The target is an importin N-terminal domain-containing protein from fabids, possibly a single domain of it.

Target sequence: MAAEKLRDLSQPIDVALLDATVAAFYGTGSKEERTAADQILRDLQNNPDMWLQVMHILQNTKNLNTKFFALQVLERVIKYRWNALPME

Starting nanobody, numbered sequentially: EVQLVESGGGLVQPGGSLRLSCAASGFTGSFAITAWFRQAPGKEREGVSGIVSELGLTYYADSVKGRFTISSDNAKNTVYLQMNSLRPEDTAVYYCARGRLRDFLRGSFDKSVYWGKGTLVTVSS

This is the structural model for those sequences.
């Protein structure tokens, strides 16, 4: 599956491929296709380096669902950092 | 130089409301995160709420969720904290802090953040 290449974050993420994967998740395709897309998107959200890609994604996508996905990644990291702030 | 000035604190009865303001000057750069912290006497400083206005993202501590609302007025470079249904345990000095979002995400916020002087909120009968 071409979308498997999204998991390699050593390069700027392929935004067109991400858009296609997000569209597959929300699309009317088979359950297997939607599940595969979901798993890829979840793996990205769980990758601790994914936040580095968010600004690139937001600047290069016009897909609202892709923007929502990127902001969810950022929100998760912000919440983690928020709860980990040292007490003074 | 960067300056953050809090205002809007005061004495209020339980169940009352206050709106705090954090006016910033001198801060430059994109994607700032602004956060409110509070410190009650004899207690450690704790995070209350945060906002990244450029991205429309807001955050709340569980203890204030549903009662406090953070917002911004970018034209005035000011962040607000609307505090409703106030309780005695909300009594504290409230501080605003602002820094670069990337430093926050990197875990460096405490070393690269600007703090205001604080404004006292007292919730008592």
């Amino acid at each position: 599956m071409a979308a498997e290449k999204l998991r390699d974050l050593s390069q700027p993420i392929d935004v067109a491929l991400l858009d296609a994967t997000v569209a597959a998740f929300y699309g009317t395709g088979s359950k297997e296709e939607r599940t595969a897309a979901d798993q890829i998107l979840r793996d990205l959200q769980n990758n601790p380096d994914m936040w580095l890609q968010v600004m690139h994604i937001l600047q290069n996508t016009k897909n609202l669902n892709t923007k929502f996905f990127a902001l969810q990644v950022l929100e998760r990291v912000i919440k983690y950092r928020w709860n980990a702030l040292p007490m003074e | 130089e960067v300056q953050l000035v809090e205002s809007g604190g005061g004495l209020v009865q339980p169940g009352g409301s206050l709106r705090l303001s954090c006016a910033a000057s001198g801060f430059t750069g994109s994607f700032a995160i602004t956060a409110w912290f509070r410190q009650a006497p004899g207690k450690e400083r704790e995070g209350v709420s945060g906002i990244v206005s450029e991205l429309g993202l807001t955050y709340y501590a569980d203890s204030v969720k549903g009662r406090f609302t953070i917002s911004s007025d970018n034209a005035k470079n000011t962040v607000y904290l609307q505090m409703n249904s106030l309780r005695p345990e909300d009594t504290a000095v409230y501080y605003c802090a602002r820094g670069r979002l990337r430093d926050f995400l990197r875990g460096s916020f405490d070393k690269s953040v600007y703090w205001g002087k604080g404004t006292l909120v007292t919730v008592s009968s």

All structures and binding changes here were predicted by computer, and none was measured.

## Step 1: Position 104

Modelling placed the binder mutation F104→L below the starting design, the first reference. In CDR3, F104 had lain against target residues I78, R81, W82 and L85, whereas the variant had no reliable docked position. Leucine is hydrophobic but smaller, and may have covered this patch less well.

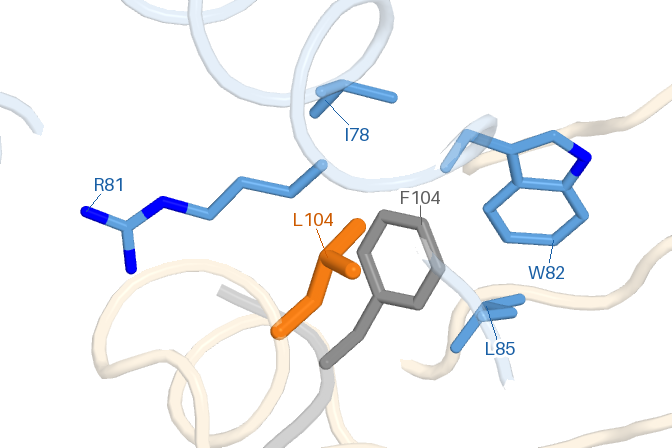
F104→L beside target I78, R81, W82 and L85, with the old side chain gray, the new one orange and the target's residues blue. The close-ups each come from a single predicted structure, whose polar contacts are dashed; only those that persist from model to model count as bonds in the text.

## Step 2: Positions 59 and 106

Relative to the reference, Y59→N with R106→Y was predicted to disfavor complex formation. Y59 in CDR2 had rested on target I78 and K79, while R106 in CDR3 only grazed target R81. The variant could not be placed with confidence. A small polar asparagine may have left I78 uncovered, although the two mutations were not separated.

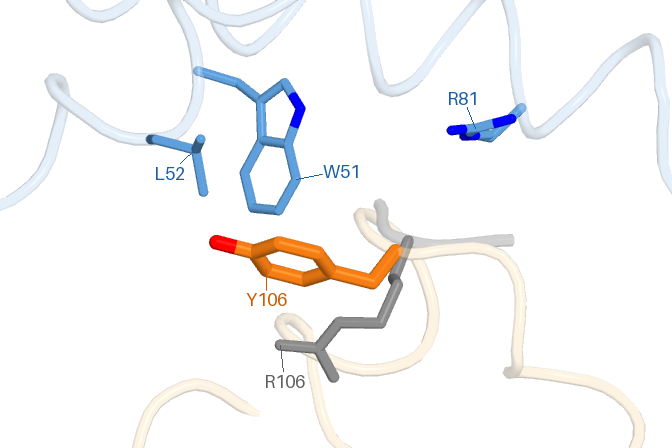
R106→Y laid onto the reference pose, near target W51, L52 and R81.

## Step 3: Positions 55 and 101

Applied together, L55→E and L101→M weakened predicted binding. L55 in CDR2 had touched target L71, and L101 in CDR3 had touched target I78. No dependable complex emerged. A charge beside a leucine is a plausible cost, but the more flexible methionine may also have contributed.

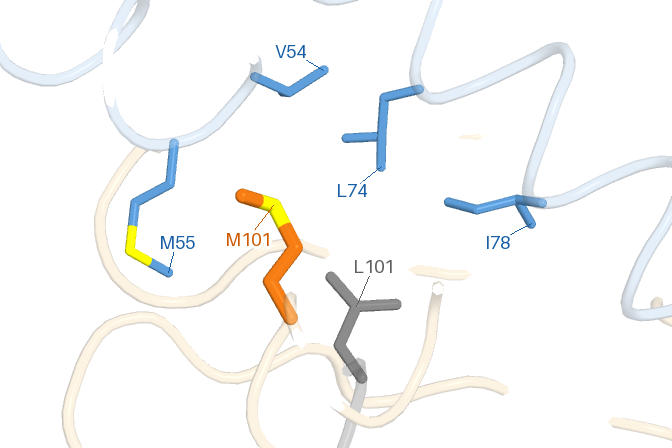
L101→M near target V54, M55, L74 and I78.

## Step 4: Positions 55 and 109

The prediction put L55→R with F109→I below the reference, leaving the binding mode uncertain. F109 in CDR3 had made no lasting target contact, so suspicion fell on the replacement of L55 beside target L71. Charges of both signs had now fared poorly there, though neither was tried alone.

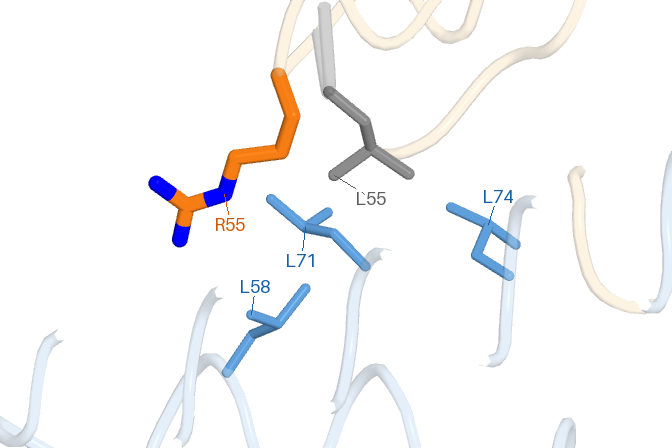
L55→R near target L58, L71 and L74.

## Step 5: Position 104

F104→Y appeared to disfavor the modelled complex. The contacts of F104 with target I78, R81, W82 and L85 gave way to an uncertain pose. Tyrosine adds only a hydroxyl, which may have been awkward to fit or costly to strip of water.

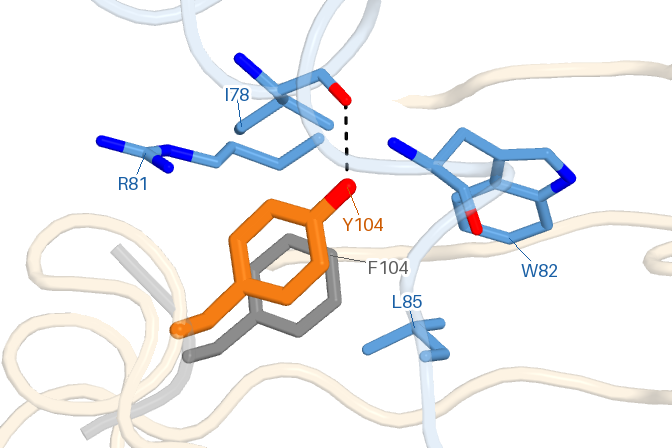
F104→Y beside target I78, R81, W82 and L85.

## Step 6: Positions 31 and 59

Together, F31→L and Y59→I strongly favored predicted binding, and this variant became the reference. L31 in CDR1 kept the contact with target M55. I59 retained target I78 and K79 and added E75 and W82, suggesting that a compact, branched side chain fitted this helix better than a ring.

Elsewhere, binder I33 met target I78, binder F37 met target W82, and binder Y60 gained a backbone hydrogen bond with target K79. Binder A35 and F104 lost target W82 and R81, respectively. The interface had shifted, and neither mutation could be credited alone.

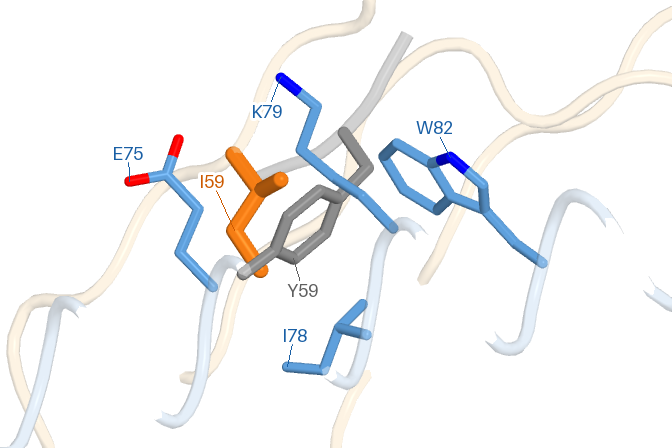
Y59→I among target E75, I78, K79 and W82.

## Step 7: Position 104

Modelling ranked F104→K far below the new reference. F104 had been resting on target I78, and with lysine no credible pose remained. Bringing a charge against this nonpolar surface was probably costly.

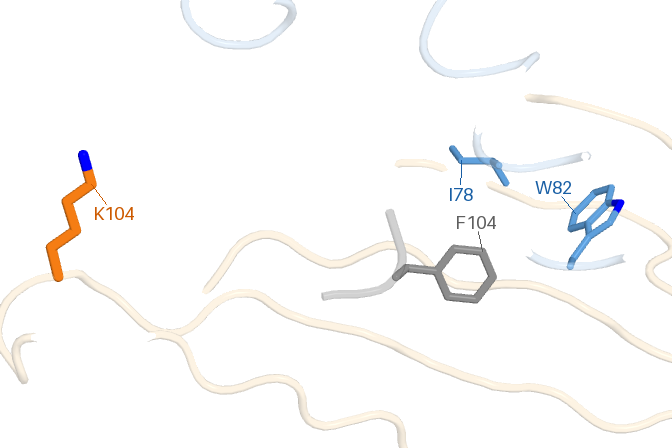
F104→K laid onto the reference pose, near target I78 and W82.

## Step 8: Position 104

F104→I seemed to leave predicted complex formation about unchanged, and was not kept. Isoleucine gave up target I78 and only brushed R81, while binder A35 regained target W82, perhaps in compensation. This reference therefore did not require a ring at 104. Leucine had fared worse, but in the starting design, where F104 reached more of the target.

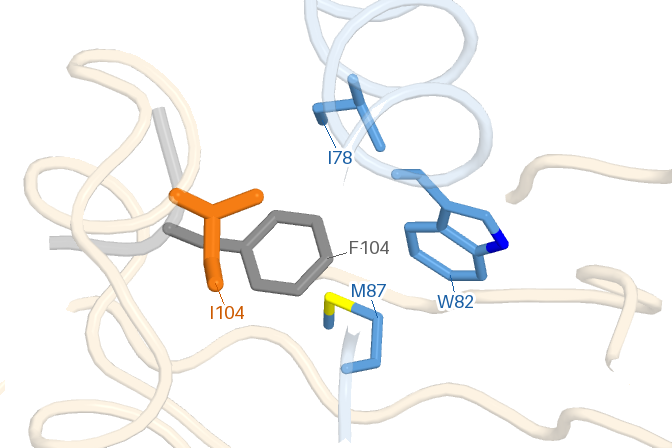
F104→I near target I78, W82 and M87.

## Step 9: Positions 55 and 57

Applied to the reference, the CDR2 pair L55→H and L57→I reduced predicted binding. H55 kept target L71 but exchanged L58 for L74, and I57 extended from target L74 to E75 and I78. Binder F104 recovered target R81. However, binder I33 lost target I78, and the hydrogen bond from binder Y60 to target K79 disappeared. Wider local contact apparently did not offset these losses or the more polar histidine.

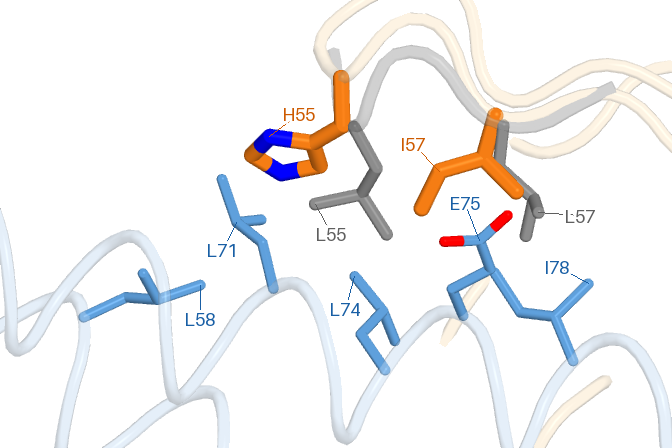
L55→H and L57→I, with the old binder laid onto the new pose, near target L58, L71, L74, E75 and I78.

## Step 10: Position 109

The prediction placed F109→P above the reference, and the mutation was carried forward. F109 had by now been touching target L85, whereas proline made no consistent target contact. Binder L55 gained target M55. The contacts do not clearly explain the result; proline restricts the backbone and may have favored a useful CDR3 shape.

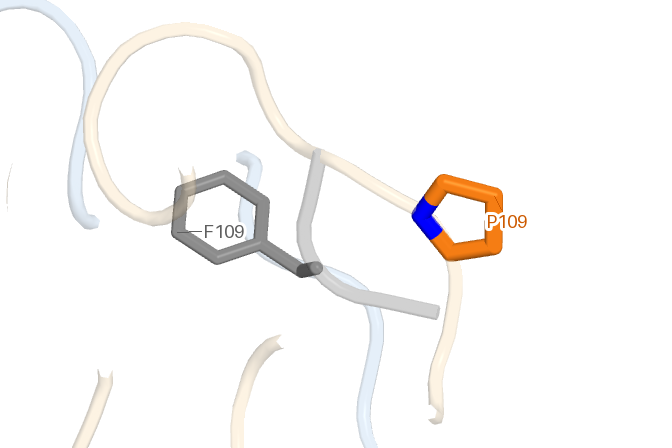
F109→P, with the old binder laid onto the new pose and no target residue close enough to draw.

## Step 11: Position 101

Relative to the updated reference, L101→K was predicted to disfavor complex formation strongly. L101 had covered target L74 and I78, and the variant had no trustworthy pose. These aliphatic residues offer no partner for a charged amine, which probably explains the cost.

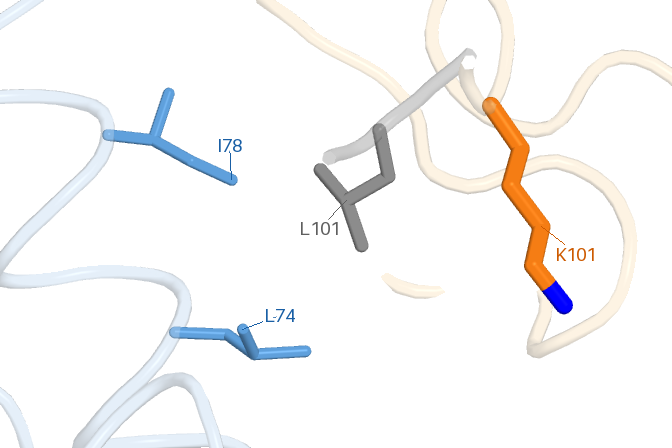
L101→K laid onto the reference pose, near target L74 and I78.

## Step 12: Positions 57 and 102

Combined, L57→E and R102→G disfavored predicted binding. Position 57 moved from target L74 to L71, with its new negative charge close to target E75. In CDR3, R102 had lain against target W51, which glycine scarcely reached. Binder K65 also approached the like-charged target K79. Repulsion and lost packing may both have mattered.

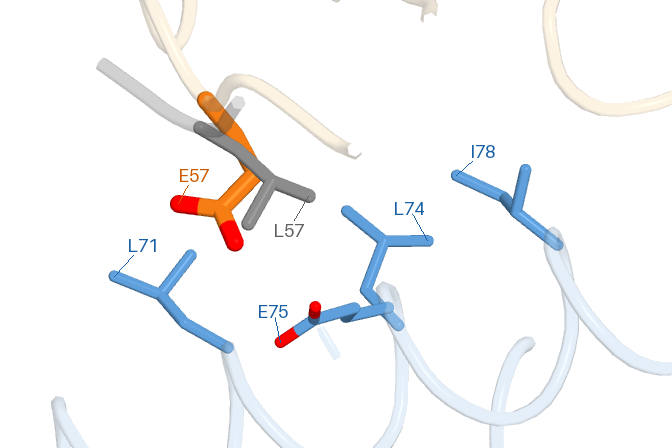
L57→E near target L71, L74, E75 and I78.

## Step 13: Positions 104 and 105

Modelling put F104→K with L105→P far below the reference, without a convincing complex. F104 had touched target L85. L105 in CDR3 had nestled against target W51, V77 and I78 and formed a backbone hydrogen bond with R81. Proline could disturb both the packing and that bond, but lysine alone had already been very costly, so proline's share was unknown.

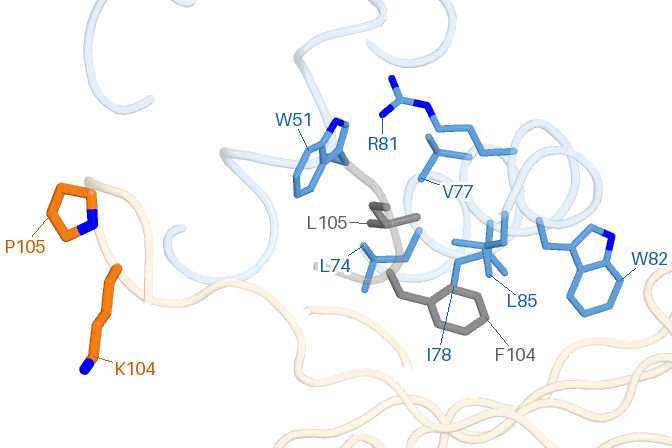
F104→K and L105→P laid onto the reference pose, near target W51, L74, V77, I78, R81, W82 and L85.

## Step 14: Position 105

L105→F appeared to disfavor the modelled complex. Phenylalanine kept target W51, V77 and I78 and added L74, but the hydrogen bond to R81 vanished, and binder R106 lost its contact with target W51. The larger ring may have displaced the loop, so extra hydrophobic bulk brought no net benefit.

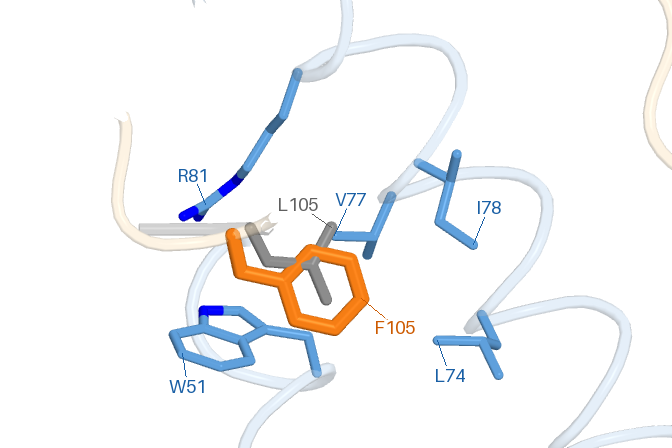
L105→F among target W51, L74, V77, I78 and R81.

## Step 15: Positions 33 and 101

Applied together, I33→R and L101→N sharply weakened predicted binding, and no reliable pose was found. I33 in CDR1 and L101 had both covered target I78, with L101 also reaching L74. Charged and polar groups probably suited this greasy patch poorly, though their separate effects were unresolved.

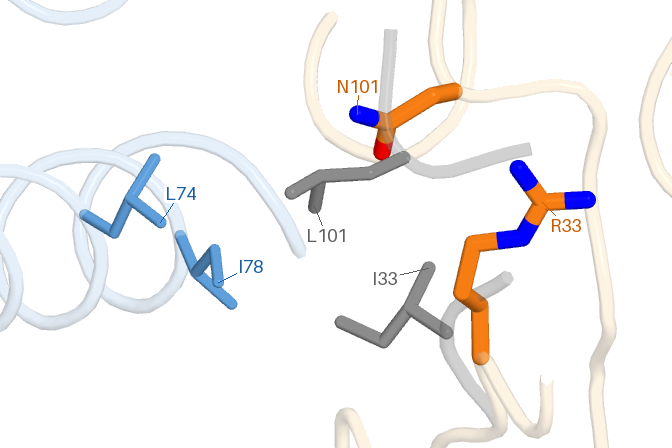
I33→R and L101→N laid onto the reference pose, near target L74 and I78.

## Step 16: Positions 59 and 106

The prediction ranked I59→Y with R106→S far below the reference. The restored tyrosine kept target I78 and W82 but lost E75 and K79, and serine hardly reached target W51, on which R106 had rested. Target K79 lost both its hydrogen bond with binder Y60 and its salt bridge with binder D62, and binder L55 left target M55. This agreed with isoleucine's value in step 6, although R106→S prevented a clean test.

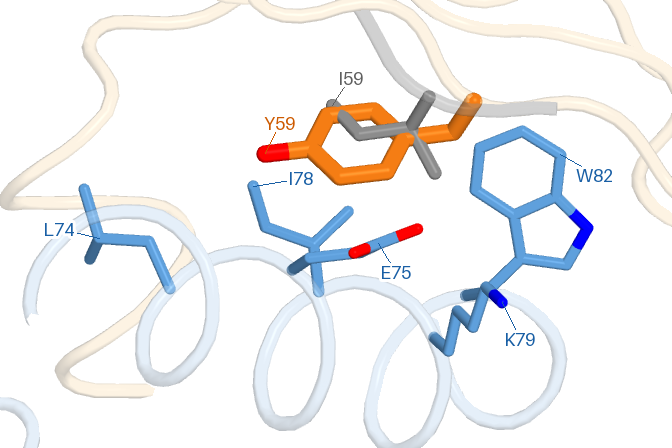
I59→Y near target L74, E75, I78, K79 and W82.

## What the predictions favor

The best design came from step 10 and carried F31→L, Y59→I and F109→P. It was predicted to bind far better than the start, with moderate confidence in its interface.

Final sequence: EVQLVESGGGLVQPGGSLRLSCAASGFTGSLAITAWFRQAPGKEREGVSGIVSELGLTIYADSVKGRFTISSDNAKNTVYLQMNSLRPEDTAVYYCARGRLRDFLRGSPDKSVYWGKGTLVTVSS

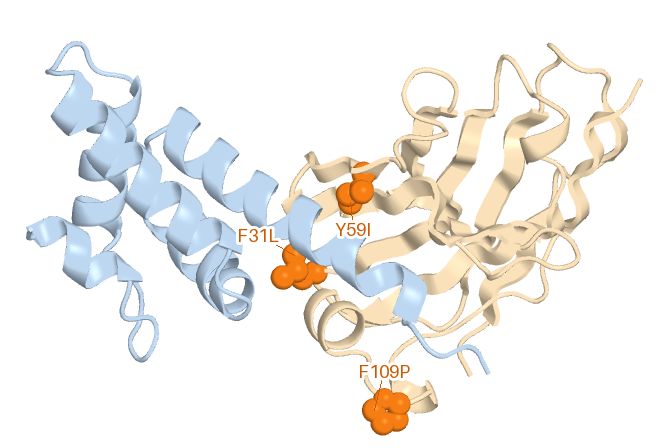
The final complex, with the target pale blue, the binder pale orange and side chains that differ from the start as orange spheres.

The predictions favor covering the target's hydrophobic helical surface with medium-sized aliphatic side chains. Target I78 was central, contacted by binder I33, I59, L101 and L105. Binder L57 and L101 covered target L74, while binder L31 and L55 shared target M55. At 104, phenylalanine or isoleucine served in the design that tested both, and at 109 proline was preferred to phenylalanine.

Around this core, the favored design held target K79 through binder Y60 and D62, kept the backbone hydrogen bond from binder L105 to target R81, and laid binder R102 and R106 against target W51. Its framework residues F37, R45, Y95 and W115 covered target W82 and the L85–M87 loop.

The predictions argue against lysine at binder positions 101 and 104 and a bulky ring at 105. Less certainly, because these mutations came in pairs, they discourage charged or polar residues at 33, 55 and 57, tyrosine or asparagine at 59, and shortening the arginines beside target W51.